# Nanobody mutations against filamentous hemagglutinin

Target, filamentous hemagglutinin from Actinomycetes (possibly one domain): MPKTKKPKPSPAGTVNASAGIFTPVVQKLRTGKRPAGGSSNNPVQALDVGSYESLKKREKVGDNLEHDHIPSSAALKKAEEKRLGRKLTPQEARDLHQRGSAIEVPKDVHAKSDTYRGRNTPTQIGSDAADLSAAAKRDYATTRANLLAKGYSAKDVDAALDALKAENRKKGIL

Starting nanobody, numbered sequentially along the chain: EVQLVESGGGLVQAGGSLRLSCVASGIDIGDNNLAWYRQPPGNERDWVATINRDDPVEADSVKGRFTVSRDNAKNTLYLQMNSLEPEDTATYYCWDDEYDIWGQGTLVTVSS

Here is the predicted structure of the unmutated complex.
Amino acid sequence: MPKTKKPKPSPAGTVNASAGIFTPVVQKLRTGKRPAGGSSNNPVQALDVGSYESLKKREKVGDNLEHDHIPSSAALKKAEEKRLGRKLTPQEARDLHQRGSAIEVPKDVHAKSDTYRGRNTPTQIGSDAADLSAAAKRDYATTRANLLAKGYSAKDVDAALDALKAENRKKGIL
Amino acid sequence: EVQLVESGGGLVQAGGSLRLSCVASGIDIGDNNLAWYRQPPGNERDWVATINRDDPVEADSVKGRFTVSRDNAKNTLYLQMNSLEPEDTATYYCWDDEYDIWGQGTLVTVSS
Repeated sequence: MPKTKKPKPSPAGTVNASAGIFTPVVQKLRTGKRPAGGSSNNPVQALDVGSYESLKKREKVGDNLEHDHIPSSAALKKAEEKRLGRKLTPQEARDLHQRGSAIEVPKDVHAKSDTYRGRNTPTQIGSDAADLSAAAKRDYATTRANLLAKGYSAKDVDAALDALKAENRKKGIL
Repeated sequence: EVQLVESGGGLVQAGGSLRLSCVASGIDIGDNNLAWYRQPPGNERDWVATINRDDPVEADSVKGRFTVSRDNAKNTLYLQMNSLEPEDTATYYCWDDEYDIWGQGTLVTVSS
């Protein structure tokens, strides 16, 4: 919701967050093809998986790729707000955004996701936040279909999605 | 203190132009996903445009008329609004996706 007040207070349904464990042990995962020592020698590639911040550190302007959160960053933030019983500070919201699991996909594949921009409605964010595992499963299925339609092999797509599922399992998102 | 502050709204005749600004303080907008939303009177807030790094995307209803841009040196997000129509009348809000913060809004009124 684009109001100056946070949308959470108006519609405030209290739901138990199923998992809220984003801090501890999950930052160790590195996907794929990292060269030793040199970040400039390791540009992100399609189907790379990791935390949003790890993919962003390797991004290359003009590569026609985007870092797609699965589940969405908005859902992660809303779930944590429900767990804490308060709004997140801007830094807490950014930390969740940066640590969230993501997959590198072509811009046009990202644009077809169920959580892209205006399609990620407040109602969807609320239901996704109530069950991050169900939200992730929906997004895996949509992303798989869109990557296959783009011409990626099922072998490569399923390997990337397995890595993404492993990232999310470390955060308690099954 | 972390803030986004919109400015540049006002009354304009149909066919006219406005440029909205959203200045961030207390944070660095960097290459964050930034967006403009608008809330017409009596209606829900609608997505208008997003800019990811330097890659803008505008809603179909404003495509070709509105342009979103950023100037990181000024920590500012812009919305250039051309060929304004009465249905563009709304309060316009900027949003930073990473920090999940909104501005207070700036009112645009387009008279026929």

All structures and binding effects described here are computed predictions, not experimental measurements.

## The CDR loops and the target's charged residues

What does D28S/G30S/N52F/V57I do to the starting nanobody?

Result: The mutant is predicted to bind much worse and has no reliable pose. In the parent sequence, CDR2 residue N52 hydrogen-bonds to target E66, which phenylalanine's side chain cannot do. Binder V57 only grazes target Y116 and R117, and D28 and G30 make no lasting contact. No single cause can be identified, and the parent sequence stays.

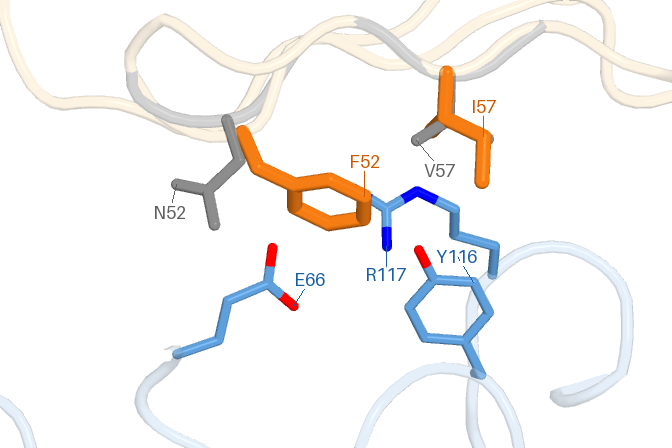
N52F/V57I laid onto the earlier pose near target E66, Y116 and R117, with old side chains gray, new ones orange and target residues blue. Throughout, dashed lines are the polar contacts of just the one model drawn; the text counts only contacts that most of the models share.

How does D97H, in CDR3, fare?

Result: A much weaker binder is expected, with no dependable pose, and the mutation is dropped. Binder D97 holds target K77 through a backbone hydrogen bond and a salt bridge. Histidine removes the negative charge, and its polar ring may fit poorly beside the lysine.

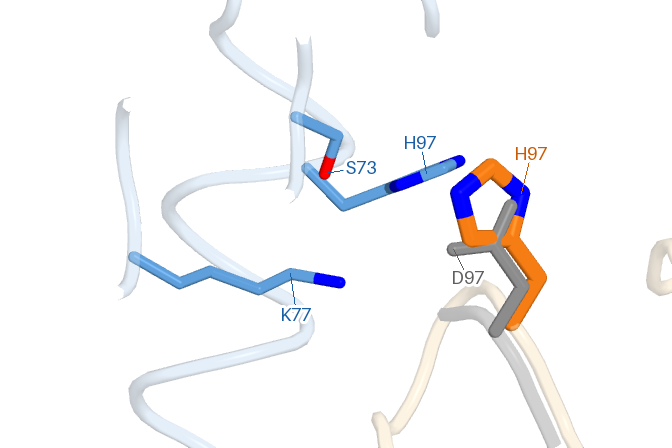
D97H beside target S73, K77 and H97.

What follows from N33E/D100N?

Result: This mutant is predicted to bind much better and becomes the parent sequence. In CDR1, N33 hardly reached target Y52, whereas E33 forms a salt bridge with target R117. In CDR3, D100 sat near the like-charged target E81, whereas neutral N100 rests against target K77. The pose shifts, bringing binder E98 against target R94. Both the added attraction and the relieved repulsion plausibly help.

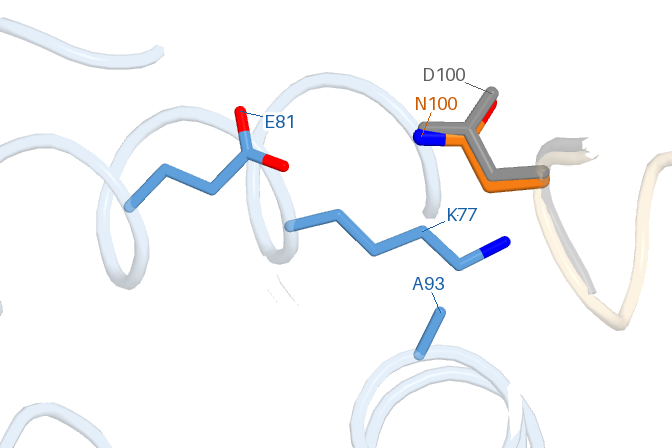
D100N among target K77, E81 and A93.

What happens with E33G/D55G/Y99F/N100L?

Result: Predicted binding is far worse, no convincing pose emerges, and the parent sequence is kept. The glycines remove the acids that paired binder E33 with target R117 and binder D55 with target K107, a likely cost. Binder Y99, against target P90 and R94, and N100, against target K77, also lose their polar groups.

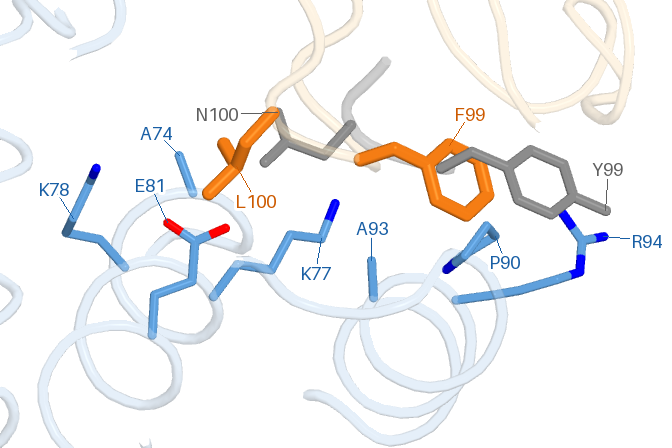
Y99F/N100L near target K77, E81, P90 and R94.

What is the effect of D97V?

Result: The mutant is expected to be a stronger binder and is carried forward. Valine gives up the salt bridge to target K77 but keeps the backbone hydrogen bond, so the charge appears dispensable. In the shifted pose, binder D31 gains a backbone hydrogen bond to target K56, and binder N52 bonds to target Y52. Framework W47 moves from target G118 to Y116. The benefit may come from this resettling.

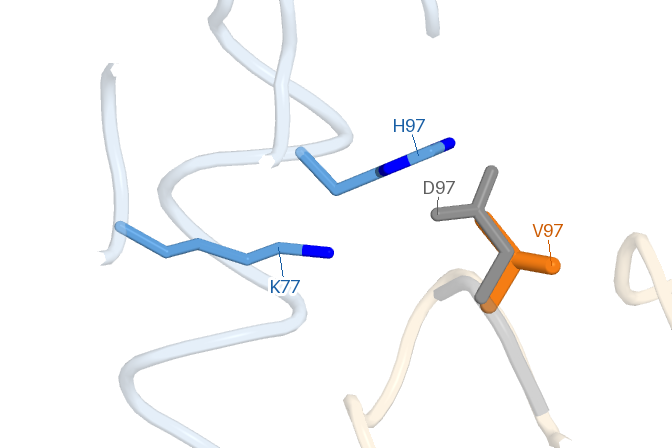
D97V next to target K77 and H97.

## Around target K56 and R94

How does D31E/Y99L compare with the parent sequence?

Result: It is predicted to bind far worse and is set aside. Binder D31 lay against target K56 and made a backbone hydrogen bond to it, while the longer E31 scarcely meets it. Binder L99 still contacts target P90 and R94, as tyrosine did. Elsewhere, binder W47, N52 and R53 lose contacts with target Y116, Y52 and K56, respectively, suggesting that the loosening spreads beyond the mutated sites.

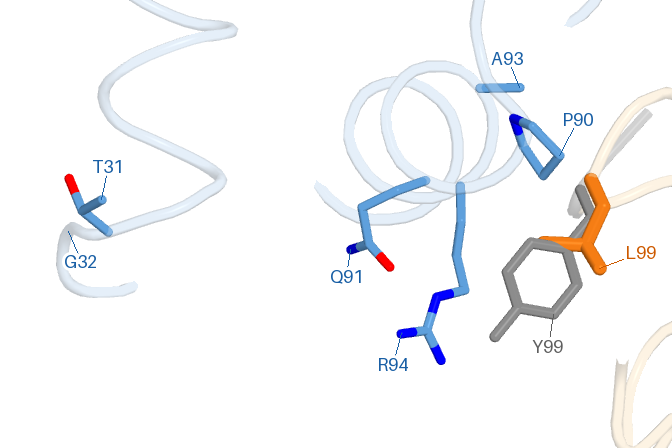
Y99L near target P90, Q91, A93 and R94.

What does T50S/D55V/E98D/Y99W do?

Result: This is expected to be a much weaker binder, with no trustworthy pose, so the parent sequence stands. Binder E98 forms salt bridges with target K56 and R94, hydrogen-bonds to K77, R94 and Q98, and lies against target H97. Aspartate may be too short for that network. The mutant also trims binder T50 beside target R117, removes the acid facing target K107, and puts a larger ring by target P90.

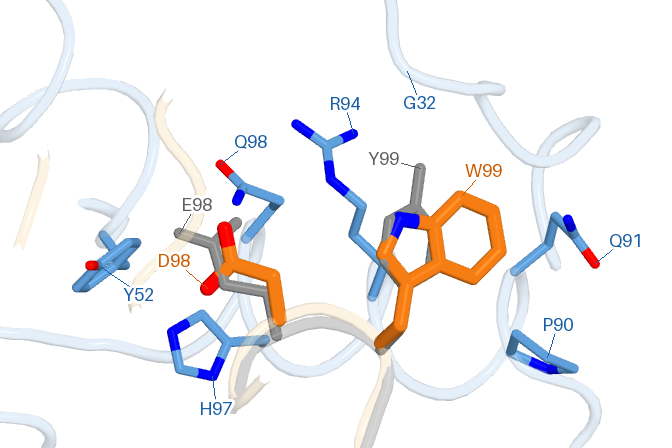
E98D/Y99W laid onto the earlier pose near target P90, R94, H97 and Q98.

And the CDR3 pair E98T/Y99F?

Result: The mutant is predicted to bind worse and is not kept. Binder T98 retains the backbone pairing with target R94 and touches R94 and H97, but loses both salt bridges and the hydrogen bonds to target K77 and Q98. Binder F99 covers target P90 and R94 as before, which points toward position 98 without proving it. Binder V2 also leaves target P90, and T50 loses its hydrogen bond to target R117.

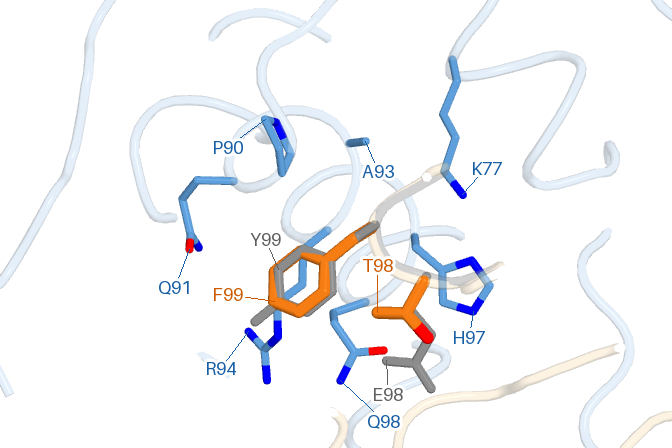
E98T/Y99F with target K77, P90, R94, H97 and Q98.

What comes of D31E/R53M/E98L/Y99G?

Result: A far weaker binder is predicted, its placement is uncertain, and it is discarded. Methionine cannot reproduce binder R53's salt bridge to target E59, nor leucine the salt bridges of E98. Glycine removes the ring lying on target P90 and R94, while binder position 31 lengthens beside target K56. Any of these could contribute.

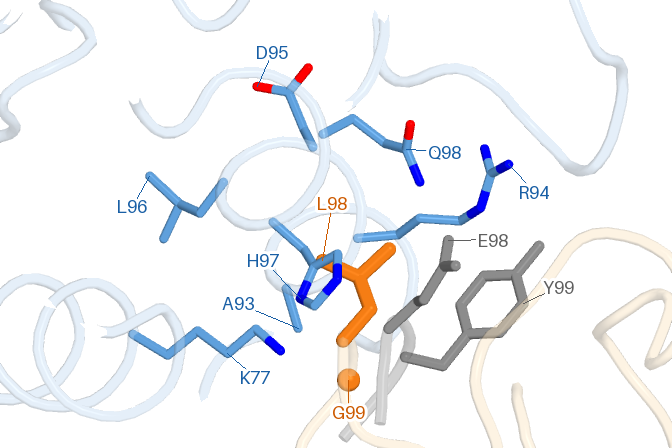
E98L/Y99G laid onto the earlier pose near target K77, R94, H97 and Q98.

How does N32D/T50P/R53Q/N100S fare?

Result: It too is expected to bind much worse, without a settled pose, leaving the parent sequence in place. Binder N32 only brushes target R94, and N100 only brushes K77 and A93. The likelier costs lie in CDR2, where glutamine lacks the charge that pairs with target E59, and proline removes T50's hydroxyl beside target R117 and may distort the backbone.

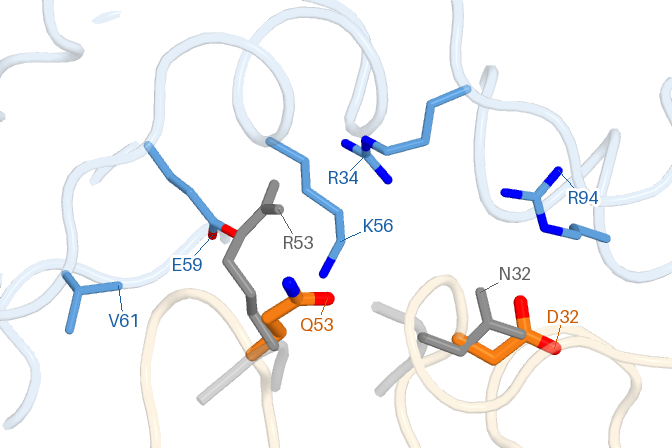
R53Q/N32D laid onto the earlier pose near target K56, E59 and R94.

What does D31T do alone?

Result: Predicted binding is about unchanged, and the parent sequence is retained. Binder T31 keeps the backbone hydrogen bond to target K56, so an acid seems unnecessary here. Binder R53 gains contact with target V61 but nears the like-charged K56, and binder E98 loses its salt bridge to K56.

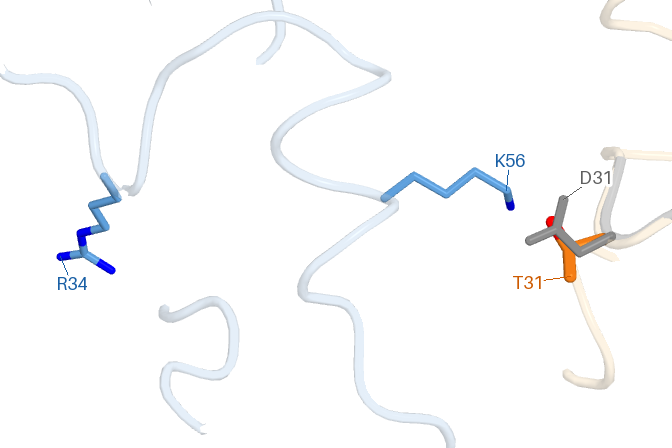
D31T beside target R34 and K56.

## The CDRs facing target E59, R117 and K77

What is the effect of N52Y/R53K/E58Y/V97D?

Result: The mutant is predicted to bind better and becomes the parent sequence. Binder position 52 trades hydrogen bonds with target Y52 and K56 for a ring lying against target E66 and R117. Binder K53 keeps the salt bridge to target E59, though it sits near K56, and D97 restores the salt bridge to target K77. Binder Y58 makes no stable contact.

As the pose shifts, binder D31 swaps its earlier contacts with target K56 for a salt bridge, E33 presses against target R117, and W47 returns from target Y116 to G118. Closer packing around R117 may explain the gain, but no mutation is isolated.

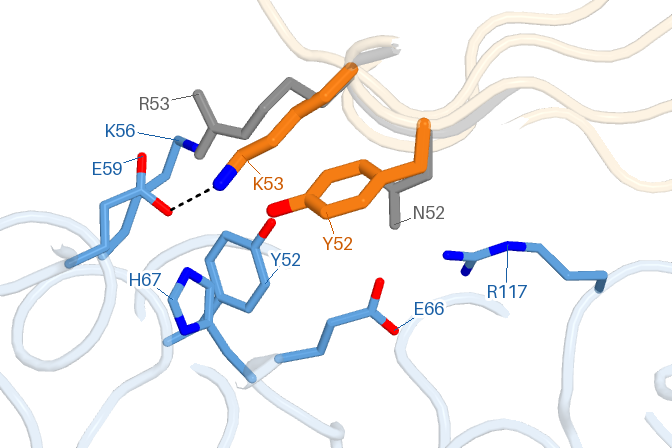
N52Y/R53K, with the old binder laid onto the new pose, near target K56, E59, E66 and R117.

What happens with E33N/K53R?

Result: A weaker binder is expected, so neither mutation is kept. Binder R53 pairs with target E59 just as lysine did, but N33 loses the salt bridge to target R117 and barely reaches it. In the altered pose, binder Y52 leaves R117 and hydrogen-bonds to target K56, while W47 moves onto R117. The missing acid is the likelier cause.

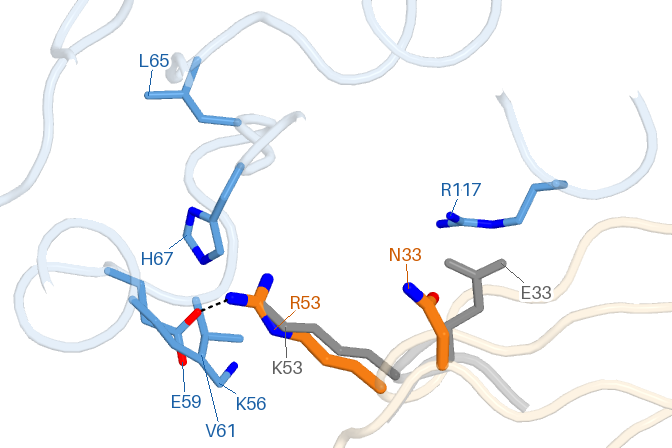
K53R/E33N near target K56, E59 and R117.

How does D97L/I101W compare?

Result: The mutant is predicted to bind about equally well, and the parent sequence stays. The pose shifts, and binder L97 exchanges the K77 salt bridge for packing against target A74 and H97, keeping the backbone hydrogen bond. Binder W101 sits on target P90, as isoleucine did. Nonpolar contact may offset the lost charge pair.

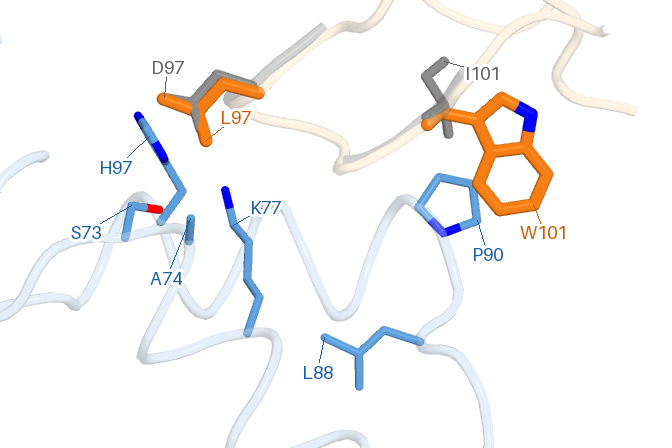
D97L/I101W near target A74, K77, P90 and H97.

What does D31G/T50V/D55H/E98D do?

Result: It is expected to be a much weaker binder and is not adopted. Salt bridges disappear from binder 31 to target K56, 55 to K107, and 98 to R94. Binder G31 makes a backbone hydrogen bond to target K56 instead, H55 bonds to target E66, and V50 still touches target R117. Binder D98 keeps its hydrogen bonds to target R94 and Q98 but loses the one to K77.

In the shifted pose, binder K53 gains contacts with target E59, K60 and D63, while binder E33 and Y52 stop packing against target R117. The gains apparently cannot cover the losses.

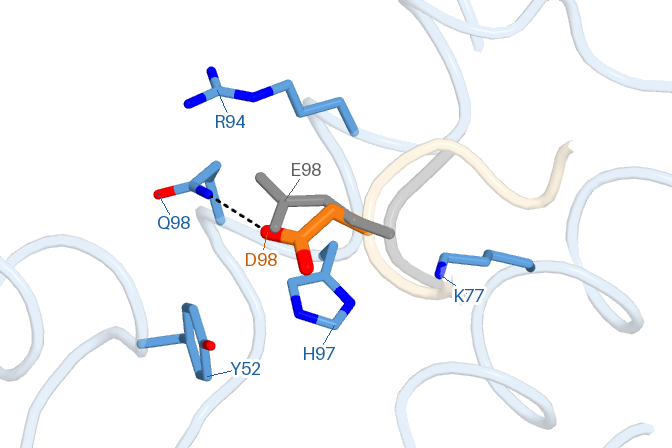
E98D among target K77, R94, H97 and Q98.

## What the target wants from a binder

The best design carries N33E/N52Y/R53K/E58Y/D100N, with position 97 back at aspartate. It has a confidently modelled interface and is predicted to bind much better than the starting nanobody.

Its sequence: EVQLVESGGGLVQAGGSLRLSCVASGIDIGDNELAWYRQPPGNERDWVATIYKDDPVYADSVKGRFTVSRDNAKNTLYLQMNSLEPEDTATYYCWDDEYNIWGQGTLVTVSS

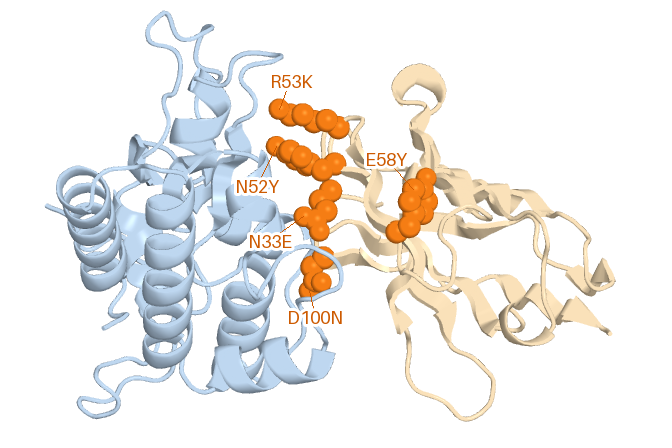
The whole final complex, with the target pale blue, the binder pale orange and side chains that differ from the start as orange spheres.

The predictions favor acids facing the target's basic residues: binder E33 at R117, E98 at R94, and D55 at K107. Around target R117 they also favor packing from binder T50 and Y52. Binder position 53 suits lysine or arginine opposite target E59, Y99 supplies a ring over target P90 and R94, and neutral N100 avoids repelling target E81. Most of these preferences are inferred from combined mutations.

Binder position 97 is more permissive, accepting aspartate, valine or leucine, each with a backbone hydrogen bond to target K77. Position 31 tolerates threonine as well as aspartate beside target K56.

The predictions argue against histidine at binder position 97 and, less directly, against lengthening D31 to glutamate, shortening or neutralizing E98, and removing the charges at 33, 53 or 55.